How does a small helical protein hold a surface that mixes greasy side chains with charges of both signs? It has to cover the nonpolar parts closely while leaving each charge either a partner or access to water. That is the problem posed by this site on an arsenate reductase-like glutaredoxin family protein from Cytophagales. Every structure here is computed, and every verdict on binding comes from a predicted interface, never from a measurement.

Target sequence: MLSEGEFLFIYNSNQLEDKRARGYAITIDKLKINEIDIHKDHLTPKQIAEIADILDVSIGDLYREGSRSAYEQFTDEELIKVLAQDASKMRTPIVLSKEASFFVGSSFELIKEKLETYEIQEEHANKSER

The starting design, an 87-residue minibinder: SKLEKKLDKIIDKMTEDSGDKEMKDAKKTAEKLISKYKKRKDIEVLAEVAVDLAEQYKKARDKGGDKKVMVLFRVLAVVLFEDLEKQ

This is the structural model for those sequences.
Amino acid sequence: MLSEGEFLFIYNSNQLEDKRARGYAITIDKLKINEIDIHKDHLTPKQIAEIADILDVSIGDLYREGSRSAYEQFTDEELIKVLAQDASKMRTPIVLSKEASFFVGSSFELIKEKLETYEIQEEHANKSER
Amino acid sequence: SKLEKKLDKIIDKMTEDSGDKEMKDAKKTAEKLISKYKKRKDIEVLAEVAVDLAEQYKKARDKGGDKKVMVLFRVLAVVLFEDLEKQ
Repeated sequence: MLSEGEFLFIYNSNQLEDKRARGYAITIDKLKINEIDIHKDHLTPKQIAEIADILDVSIGDLYREGSRSAYEQFTDEELIKVLAQDASKMRTPIVLSKEASFFVGSSFELIKEKLETYEIQEEHANKSER
Repeated sequence: SKLEKKLDKIIDKMTEDSGDKEMKDAKKTAEKLISKYKKRKDIEVLAEVAVDLAEQYKKARDKGGDKKVMVLFRVLAVVLFEDLEKQ
């Protein structure tokens, strides 16, 4: 799933916040970021299991807050099957890499981290920017 | 506003010597997208314009287009995302 030096950005294009986070992520040209839009291409059960393993979390932890409780008694296999069939239940966006893997708690965390490592060309209109 | 003035200044400066069609088209696209924000100045419109500009950057980058066009859209998108963070 992961190549060295590459980041995988998993998002749902049906979610406004995911689209905003993706918009910022694609402006980061110093990183090689590959994308998966789970609204267009549902994840396979194998991919879902691998995502949880890479994040070092349970399958249940992949669920959006509030969507997990309906499946409280489900086995991991049953939980995976739900996510493979219904992308809206999955907590997104997710960043996976060999360096670091995490849920994007807000687009702010991704924006802040990458913005600080990246020179901004605001000086094209204003000399005082870096 | 101060943001609108900055965006106009960036576009004018980065396109001032443009004689080629690709850069003229990019200027028109950028102005059209930003005009949405000029007409309705709310944070949701600003975010939508920022996303649209970032997608223009990706489109230009993916087709291996003019690097000046890529830089124009990227710079505009980053300026808007930075402004969104401050709000």

The binder meets the target with helices 3 and 4. On helix 3, A47 and V51 lie against target R20, A54 rests on target G23 and I26, and E55 pairs with target R22. On helix 4, R74 pairs with target D29, V78 touches target T27, and F81 covers target G23, Y24 and T27. Each variant edits the binder and is compared with the incumbent, the best design so far.

In our computational screen, K13M, E82R and E85T together are predicted to weaken binding. K13 on helix 1 and E82 on helix 4 have no steady contact with the target, while E85, further along helix 4, only grazes target F108 and K112. The variant cannot be placed with confidence. The edits remove two negative charges from helix 4, which may matter beside a target lysine, but their effects cannot be separated.

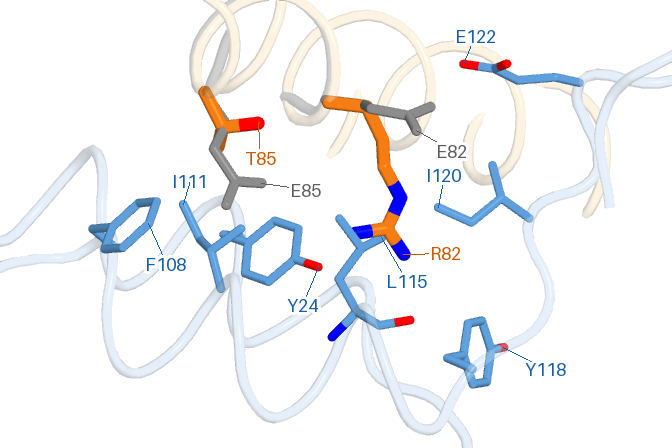
E85T and E82R laid onto the earlier pose near target Y24, F108 and I111, with old side chains gray, new ones orange and target residues blue. Each close-up shows one of several predicted models, with close polar atoms joined by dashes; a bond that most other predictions lack is treated as absent in the text.

Computed against the incumbent, E55P comes out negative for binding. The helix 3 glutamate forms a salt bridge with target R22, and with proline no reliable pose emerges. Proline has neither a charge nor a backbone NH, so it probably costs both the ion pair and the regularity of the helix.

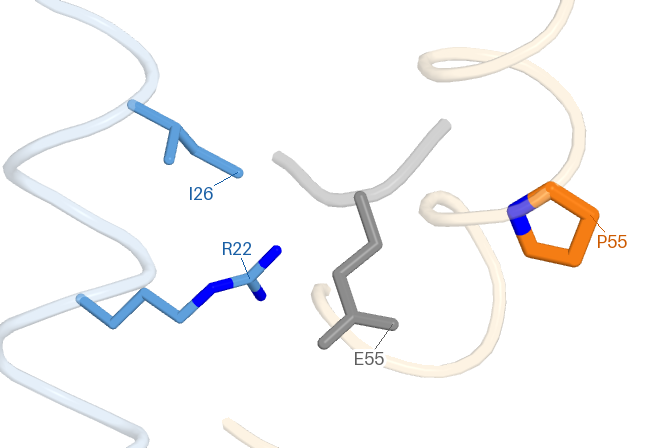
E55P laid onto the earlier pose, with target R22 and I26.

In silico, K6P, K9R and R61H should lower affinity. Neither helix 1 lysine steadily touches the target, whereas R61 on helix 3 hydrogen-bonds to the backbone of target I26. The variant's placement is uncertain. Histidine may be too short to keep that bond, or proline may disturb helix 1.

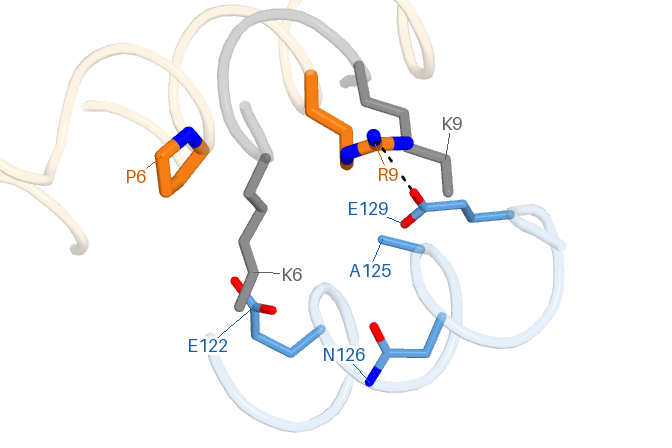
K9R and K6P, with target E122, A125, N126 and E129.

L84Y is predicted to strengthen binding. The leucine, near the end of helix 4, has no lasting contact, but tyrosine packs against target F108. The longer aromatic side chain appears to reach a surface that leucine misses. This variant becomes the incumbent, and Y84 is carried forward.

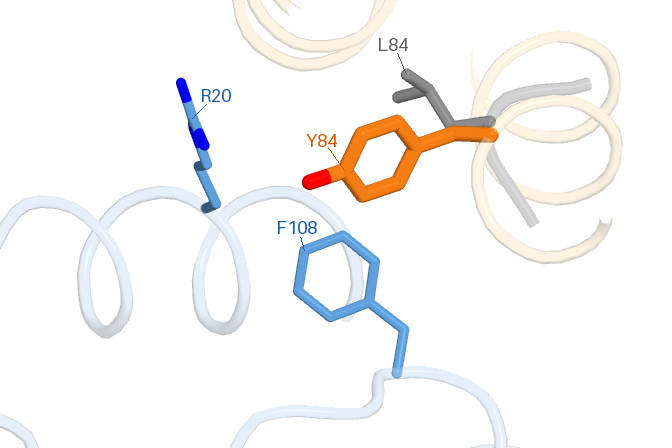
L84Y, with target R20 and F108.

For R74M, the computed outcome is strongly negative. From helix 4, arginine packs against target D29, forms a salt bridge with it and hydrogen-bonds to the backbone of target T27. With methionine there is no dependable pose. Methionine keeps a long, flexible chain but lacks the charge and the hydrogen-bond donors, so the polar tip is probably what counts.

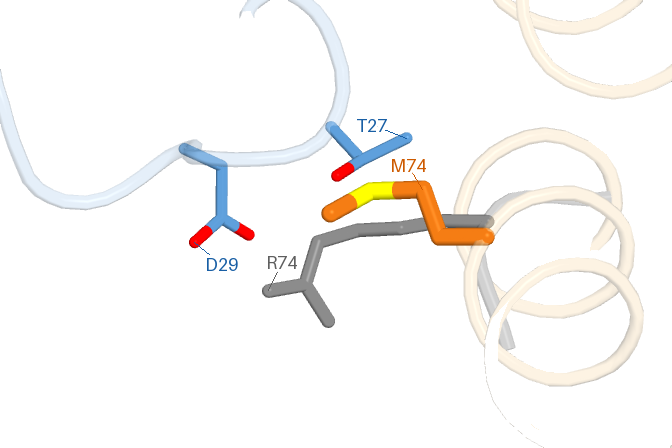
R74M laid onto the earlier pose, with target T27 and D29.

In silico, A54L should lower affinity sharply. The helix 3 alanine sits against target G23 and I26, and the leucine variant finds no convincing placement. Glycine has no side chain and lets a neighboring helix come very close, so leucine's extra bulk likely holds the two surfaces apart.

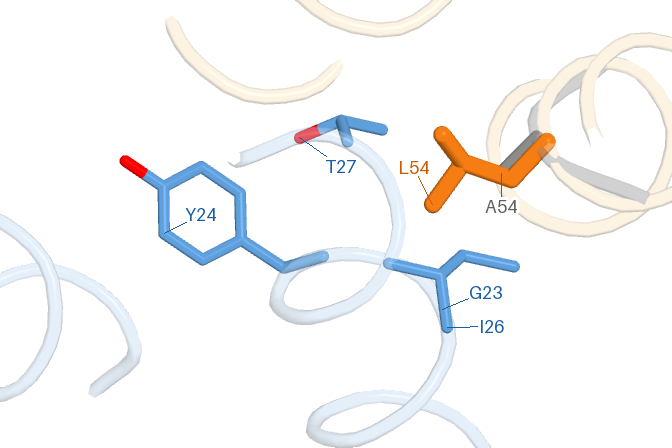
A54L laid onto the earlier pose, with target G23, Y24, I26 and T27.

Our screen predicts that Y57H weakens binding. In the incumbent, this helix 3 tyrosine only brushes target I26, T27 and D29. Histidine hydrogen-bonds to D29, binder R61 gains bonds to target I26 and D29, and binder Y84 gains one to target R20. However, binder F81 loses its packing on target T27. The added polar contacts may not repay the lost packing, since polar groups must give up water to meet.

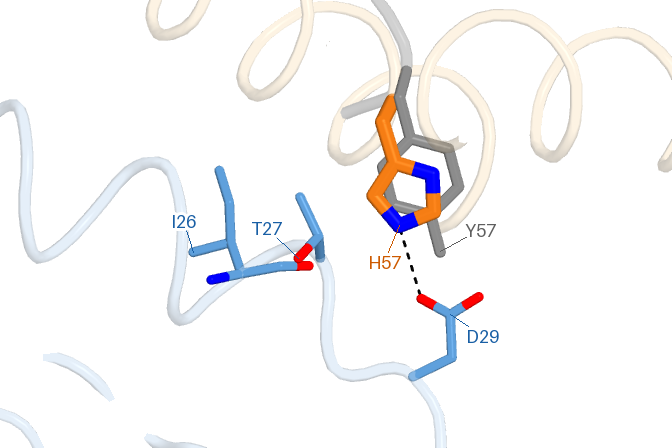
Y57H, with target I26, T27 and D29.

Set against the incumbent, V71E computes as strongly positive for binding. The helix 4 valine makes no steady contact, and the glutamate lands near target D29, a like charge that ought to repel it. The local contacts do not explain the result. Further along the helix, binder Y84 gains a hydrogen bond to target R20, and binder E85 trades an unfavorable approach to target E109 for a salt bridge with target K112. The benefit may therefore be an indirect change in how the helix sits. The new incumbent carries E71 and Y84.

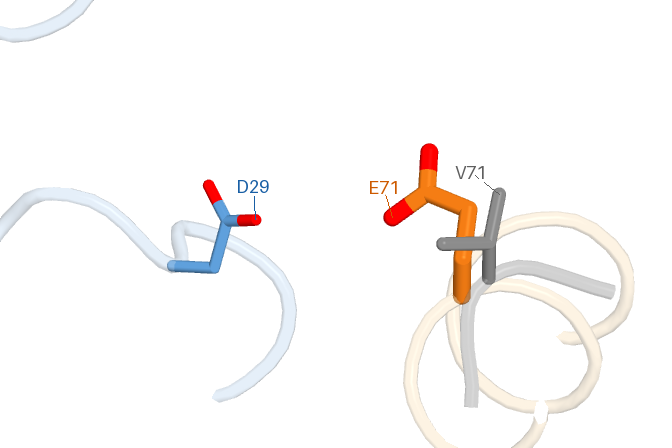
V71E, with target D29.

In silico, A47V should greatly reduce affinity. Alanine on helix 3 packs against target R20; valine touches both R20 and target L16, and the pose shifts. Binder F81 and E85 now engage R20, and binder Y57 hydrogen-bonds to target D29. Binder V51 loses R20, while binder K58 and E71 move away from their like-charged neighbors. Several of these changes look attractive, yet the branched side chain seems to push the binder out of a better overall fit.

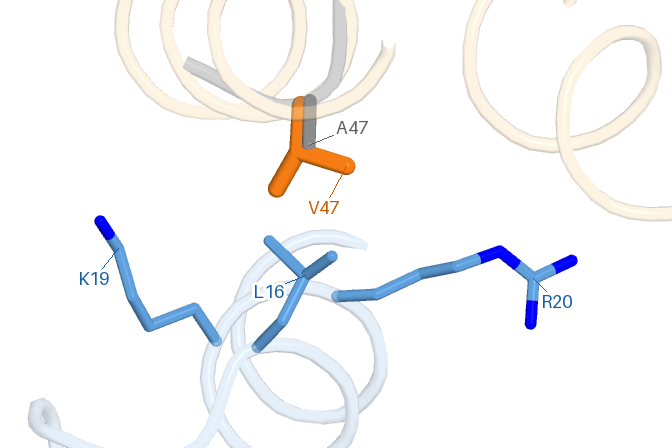
A47V, with the old binder laid onto the new pose beside target L16, K19 and R20.

L7I is predicted to leave binding about the same. Neither side chain at this helix 1 position has a steady target contact, and exchanging hydrophobic isomers away from the interface plausibly changes little. The incumbent keeps L7.

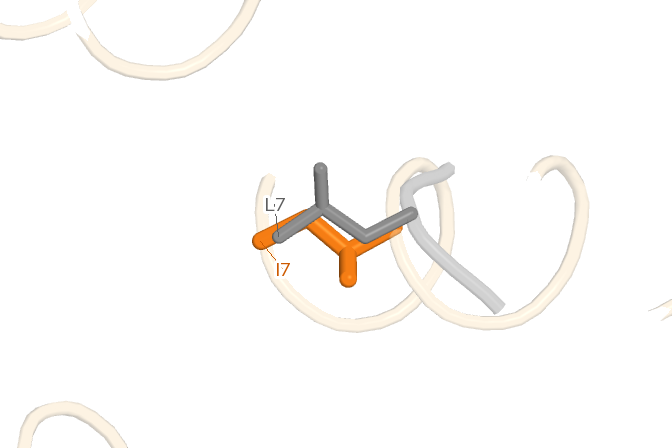
L7I, with no target residue close enough to draw.

Computed together, V51Q, Y84E and E85R are strongly negative for binding. In the incumbent, V51 on helix 3 packs on target R20. On helix 4, Y84 hydrogen-bonds to R20 and packs on it and on target F108, while E85 touches F108 and pairs with target K112. The variant has no trustworthy pose. It makes a nonpolar contact polar, removes a ring and reverses the charge facing a lysine, and any of these could contribute.

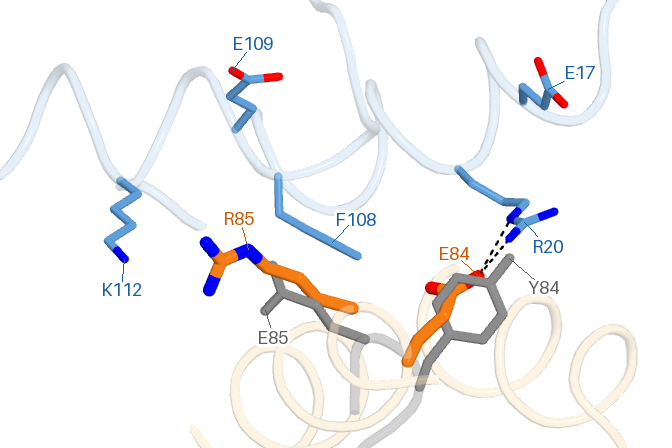
E85R and Y84E, with target R20, F108, E109 and K112.

In silico, E44N, F81I and E85M should bring a large drop in affinity. E44 on helix 3 forms a salt bridge with target R20, and E85 forms one with target K112. F81 spreads across target G23, Y24, T27 and F108. Once they are replaced, the binder cannot be positioned reliably. Neutral side chains cannot keep the ion pairs, and isoleucine offers less surface than a phenyl ring, though the blame cannot be divided.

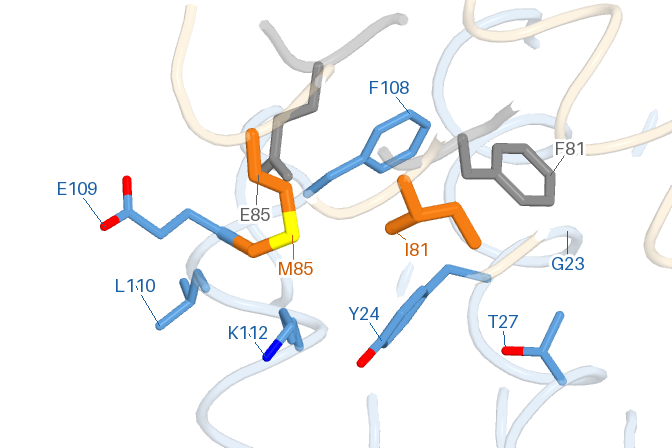
F81I and E85M, with target G23, Y24, T27, F108 and K112.

The screen predicts much weaker binding for E44D, E71D and Y84D. At binder position 44, the salt bridge with target R20 gives way to a glancing touch on target L16. D71 no longer approaches target D29, and binder R74 loses its packing on that residue. D84 forms a salt bridge with R20 but gives up tyrosine's packing on R20 and target F108. All three positions are acidic in this variant, which suggests that reach and shape matter along with charge.

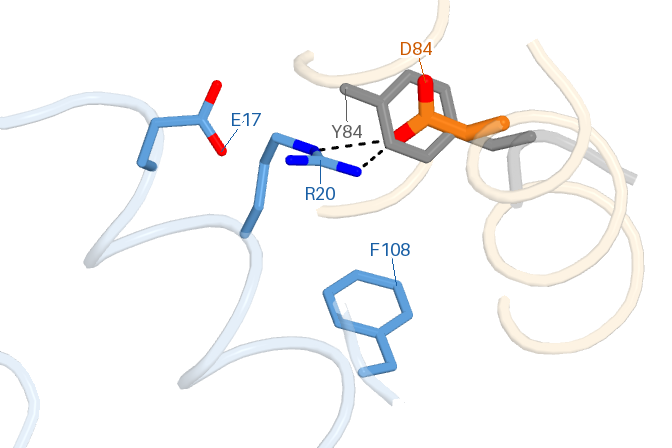
Y84D, with target E17, R20 and F108.

For E44K, E55K and E71V, the computed result against the incumbent is heavily negative. E44 and E55 pair with target R20 and R22, and E71 lies near target D29. The variant yields no credible pose. Lysines facing arginines would turn attraction into repulsion, but the return to V71 also undoes an earlier predicted gain, so the charge reversals may not be the whole cause.

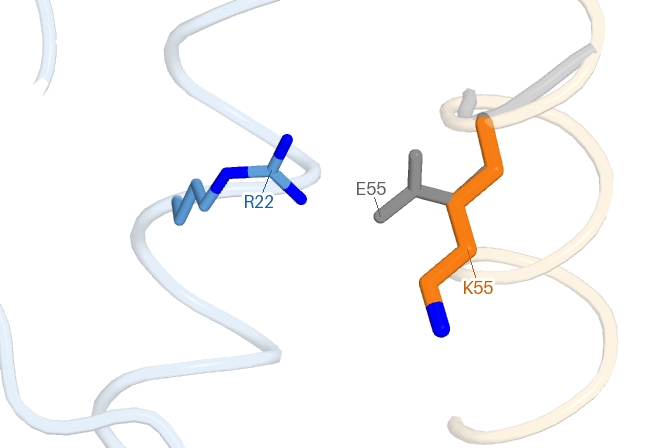
E55K laid onto the earlier pose, with target R22.

In silico, E55Q, Y57L and E71K should lower affinity substantially. The incumbent has E55 paired with target R22, Y57 packed on target I26 and E71 beside target D29. The variant's position is left unresolved. Glutamine cannot form the ion pair, and leucine lacks the ring. Lysine might seem a natural partner for D29, but it does not rescue this combination.

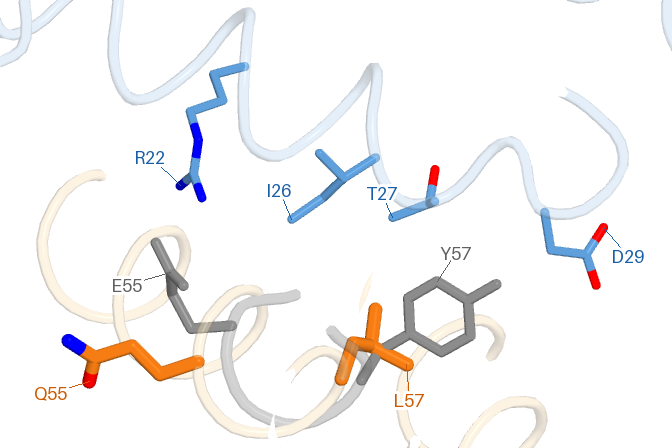
Y57L and E55Q laid onto the earlier pose, with target R22, I26, T27 and D29.

A54F is predicted to weaken binding severely. Alanine's close fit against target G23 and I26 is replaced by no dependable pose at all. As with leucine, the likely reason is that the gap between the helices has no room for a large side chain.

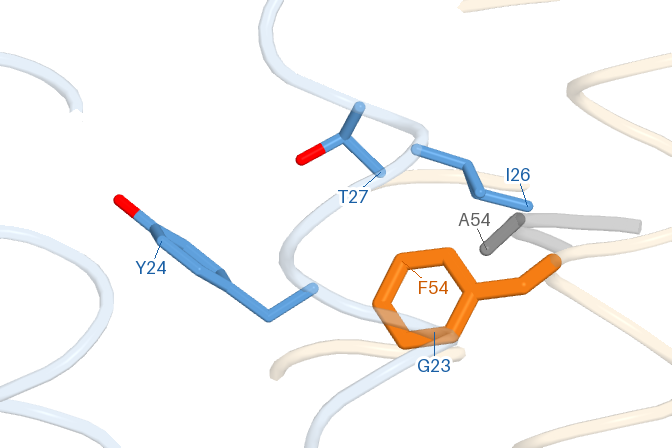
A54F, with target G23, Y24, I26 and T27.

Relative to the incumbent, Y57F computes as negative for binding. Tyrosine packs on target I26, while phenylalanine touches I26, T27 and D29. Meanwhile, binder E85 exchanges its salt bridge with target K112 for a hydrogen bond to the backbone of target F108. Neither phenylalanine nor histidine matches tyrosine, so the ring and hydroxyl together may help seat the binder, although the contacts show no direct role for the hydroxyl here.

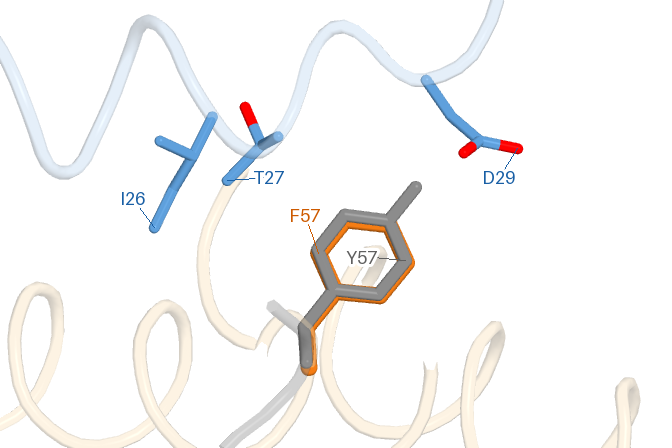
Y57F, with target I26, T27 and D29.

In silico, D8E, M70A and V79I should raise affinity. Position 8 is on helix 1, positions 70 and 79 are on helix 4, and none steadily touches the target before or after. The contacts offer no explanation. Better helix stability or internal packing is possible, but no single edit can take the credit. All three are kept.

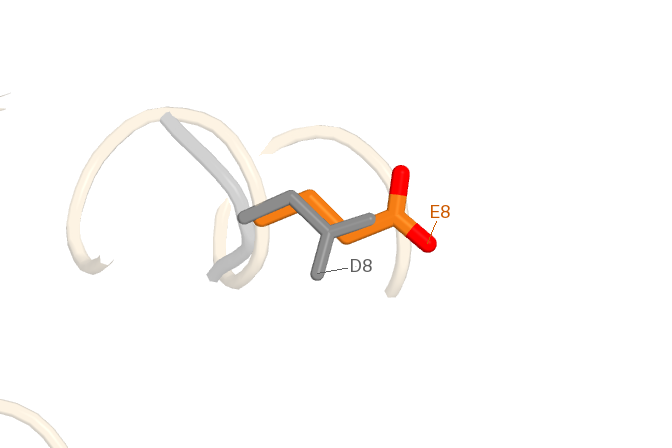
D8E, with no target residue near enough to draw.

That variant is the best design overall. It carries D8E, M70A, V71E, V79I and L84Y, has a confidently modelled interface, and is predicted to bind far better than the start.

Final sequence: SKLEKKLEKIIDKMTEDSGDKEMKDAKKTAEKLISKYKKRKDIEVLAEVAVDLAEQYKKARDKGGDKKVAELFRVLAVILFEDYEKQ

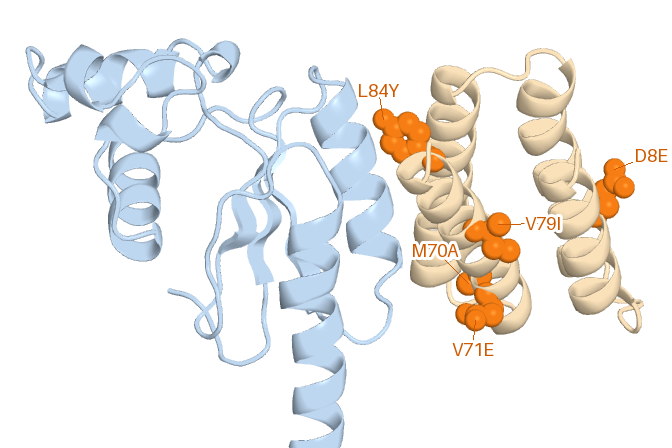
The final complex, with the target pale blue, the binder pale orange and side chains that differ from the start as orange spheres.

What does this target want from a binder? The predictions favor two helices lying closely across the stretch from target R20 to D29 and reaching to F108 and K112. They favor alanine at binder positions 47 and 54, opposite target R20 and G23, and tyrosine at 57, beside target I26 and T27. Binder V51 and V78 supply compact nonpolar contacts, and the rings of F81 and Y84 cover target R20 and F108. Of these four, only Y84 is supported by an edit made alone.

Among charged residues, the predictions favor arginine at binder position 74, for target D29 and the T27 backbone. They also favor keeping glutamates at 44, 55 and 85, toward target R20, R22 and K112, though that evidence comes from combined edits and a proline, and the E44 bridge is not a steady feature of the final model. Glutamate at 71 is strongly favored despite its like-charged neighbor, for reasons that remain unclear.

The predictions argue against added bulk at 47 or 54, proline in the contacting part of helix 3, loss of the charged tip at 74, and combinations that strip away the rings or neutralize or reverse the paired acids. They also caution against judging an edit by its new contacts alone, because on this surface an extra hydrogen bond or salt bridge often accompanies weaker predicted binding.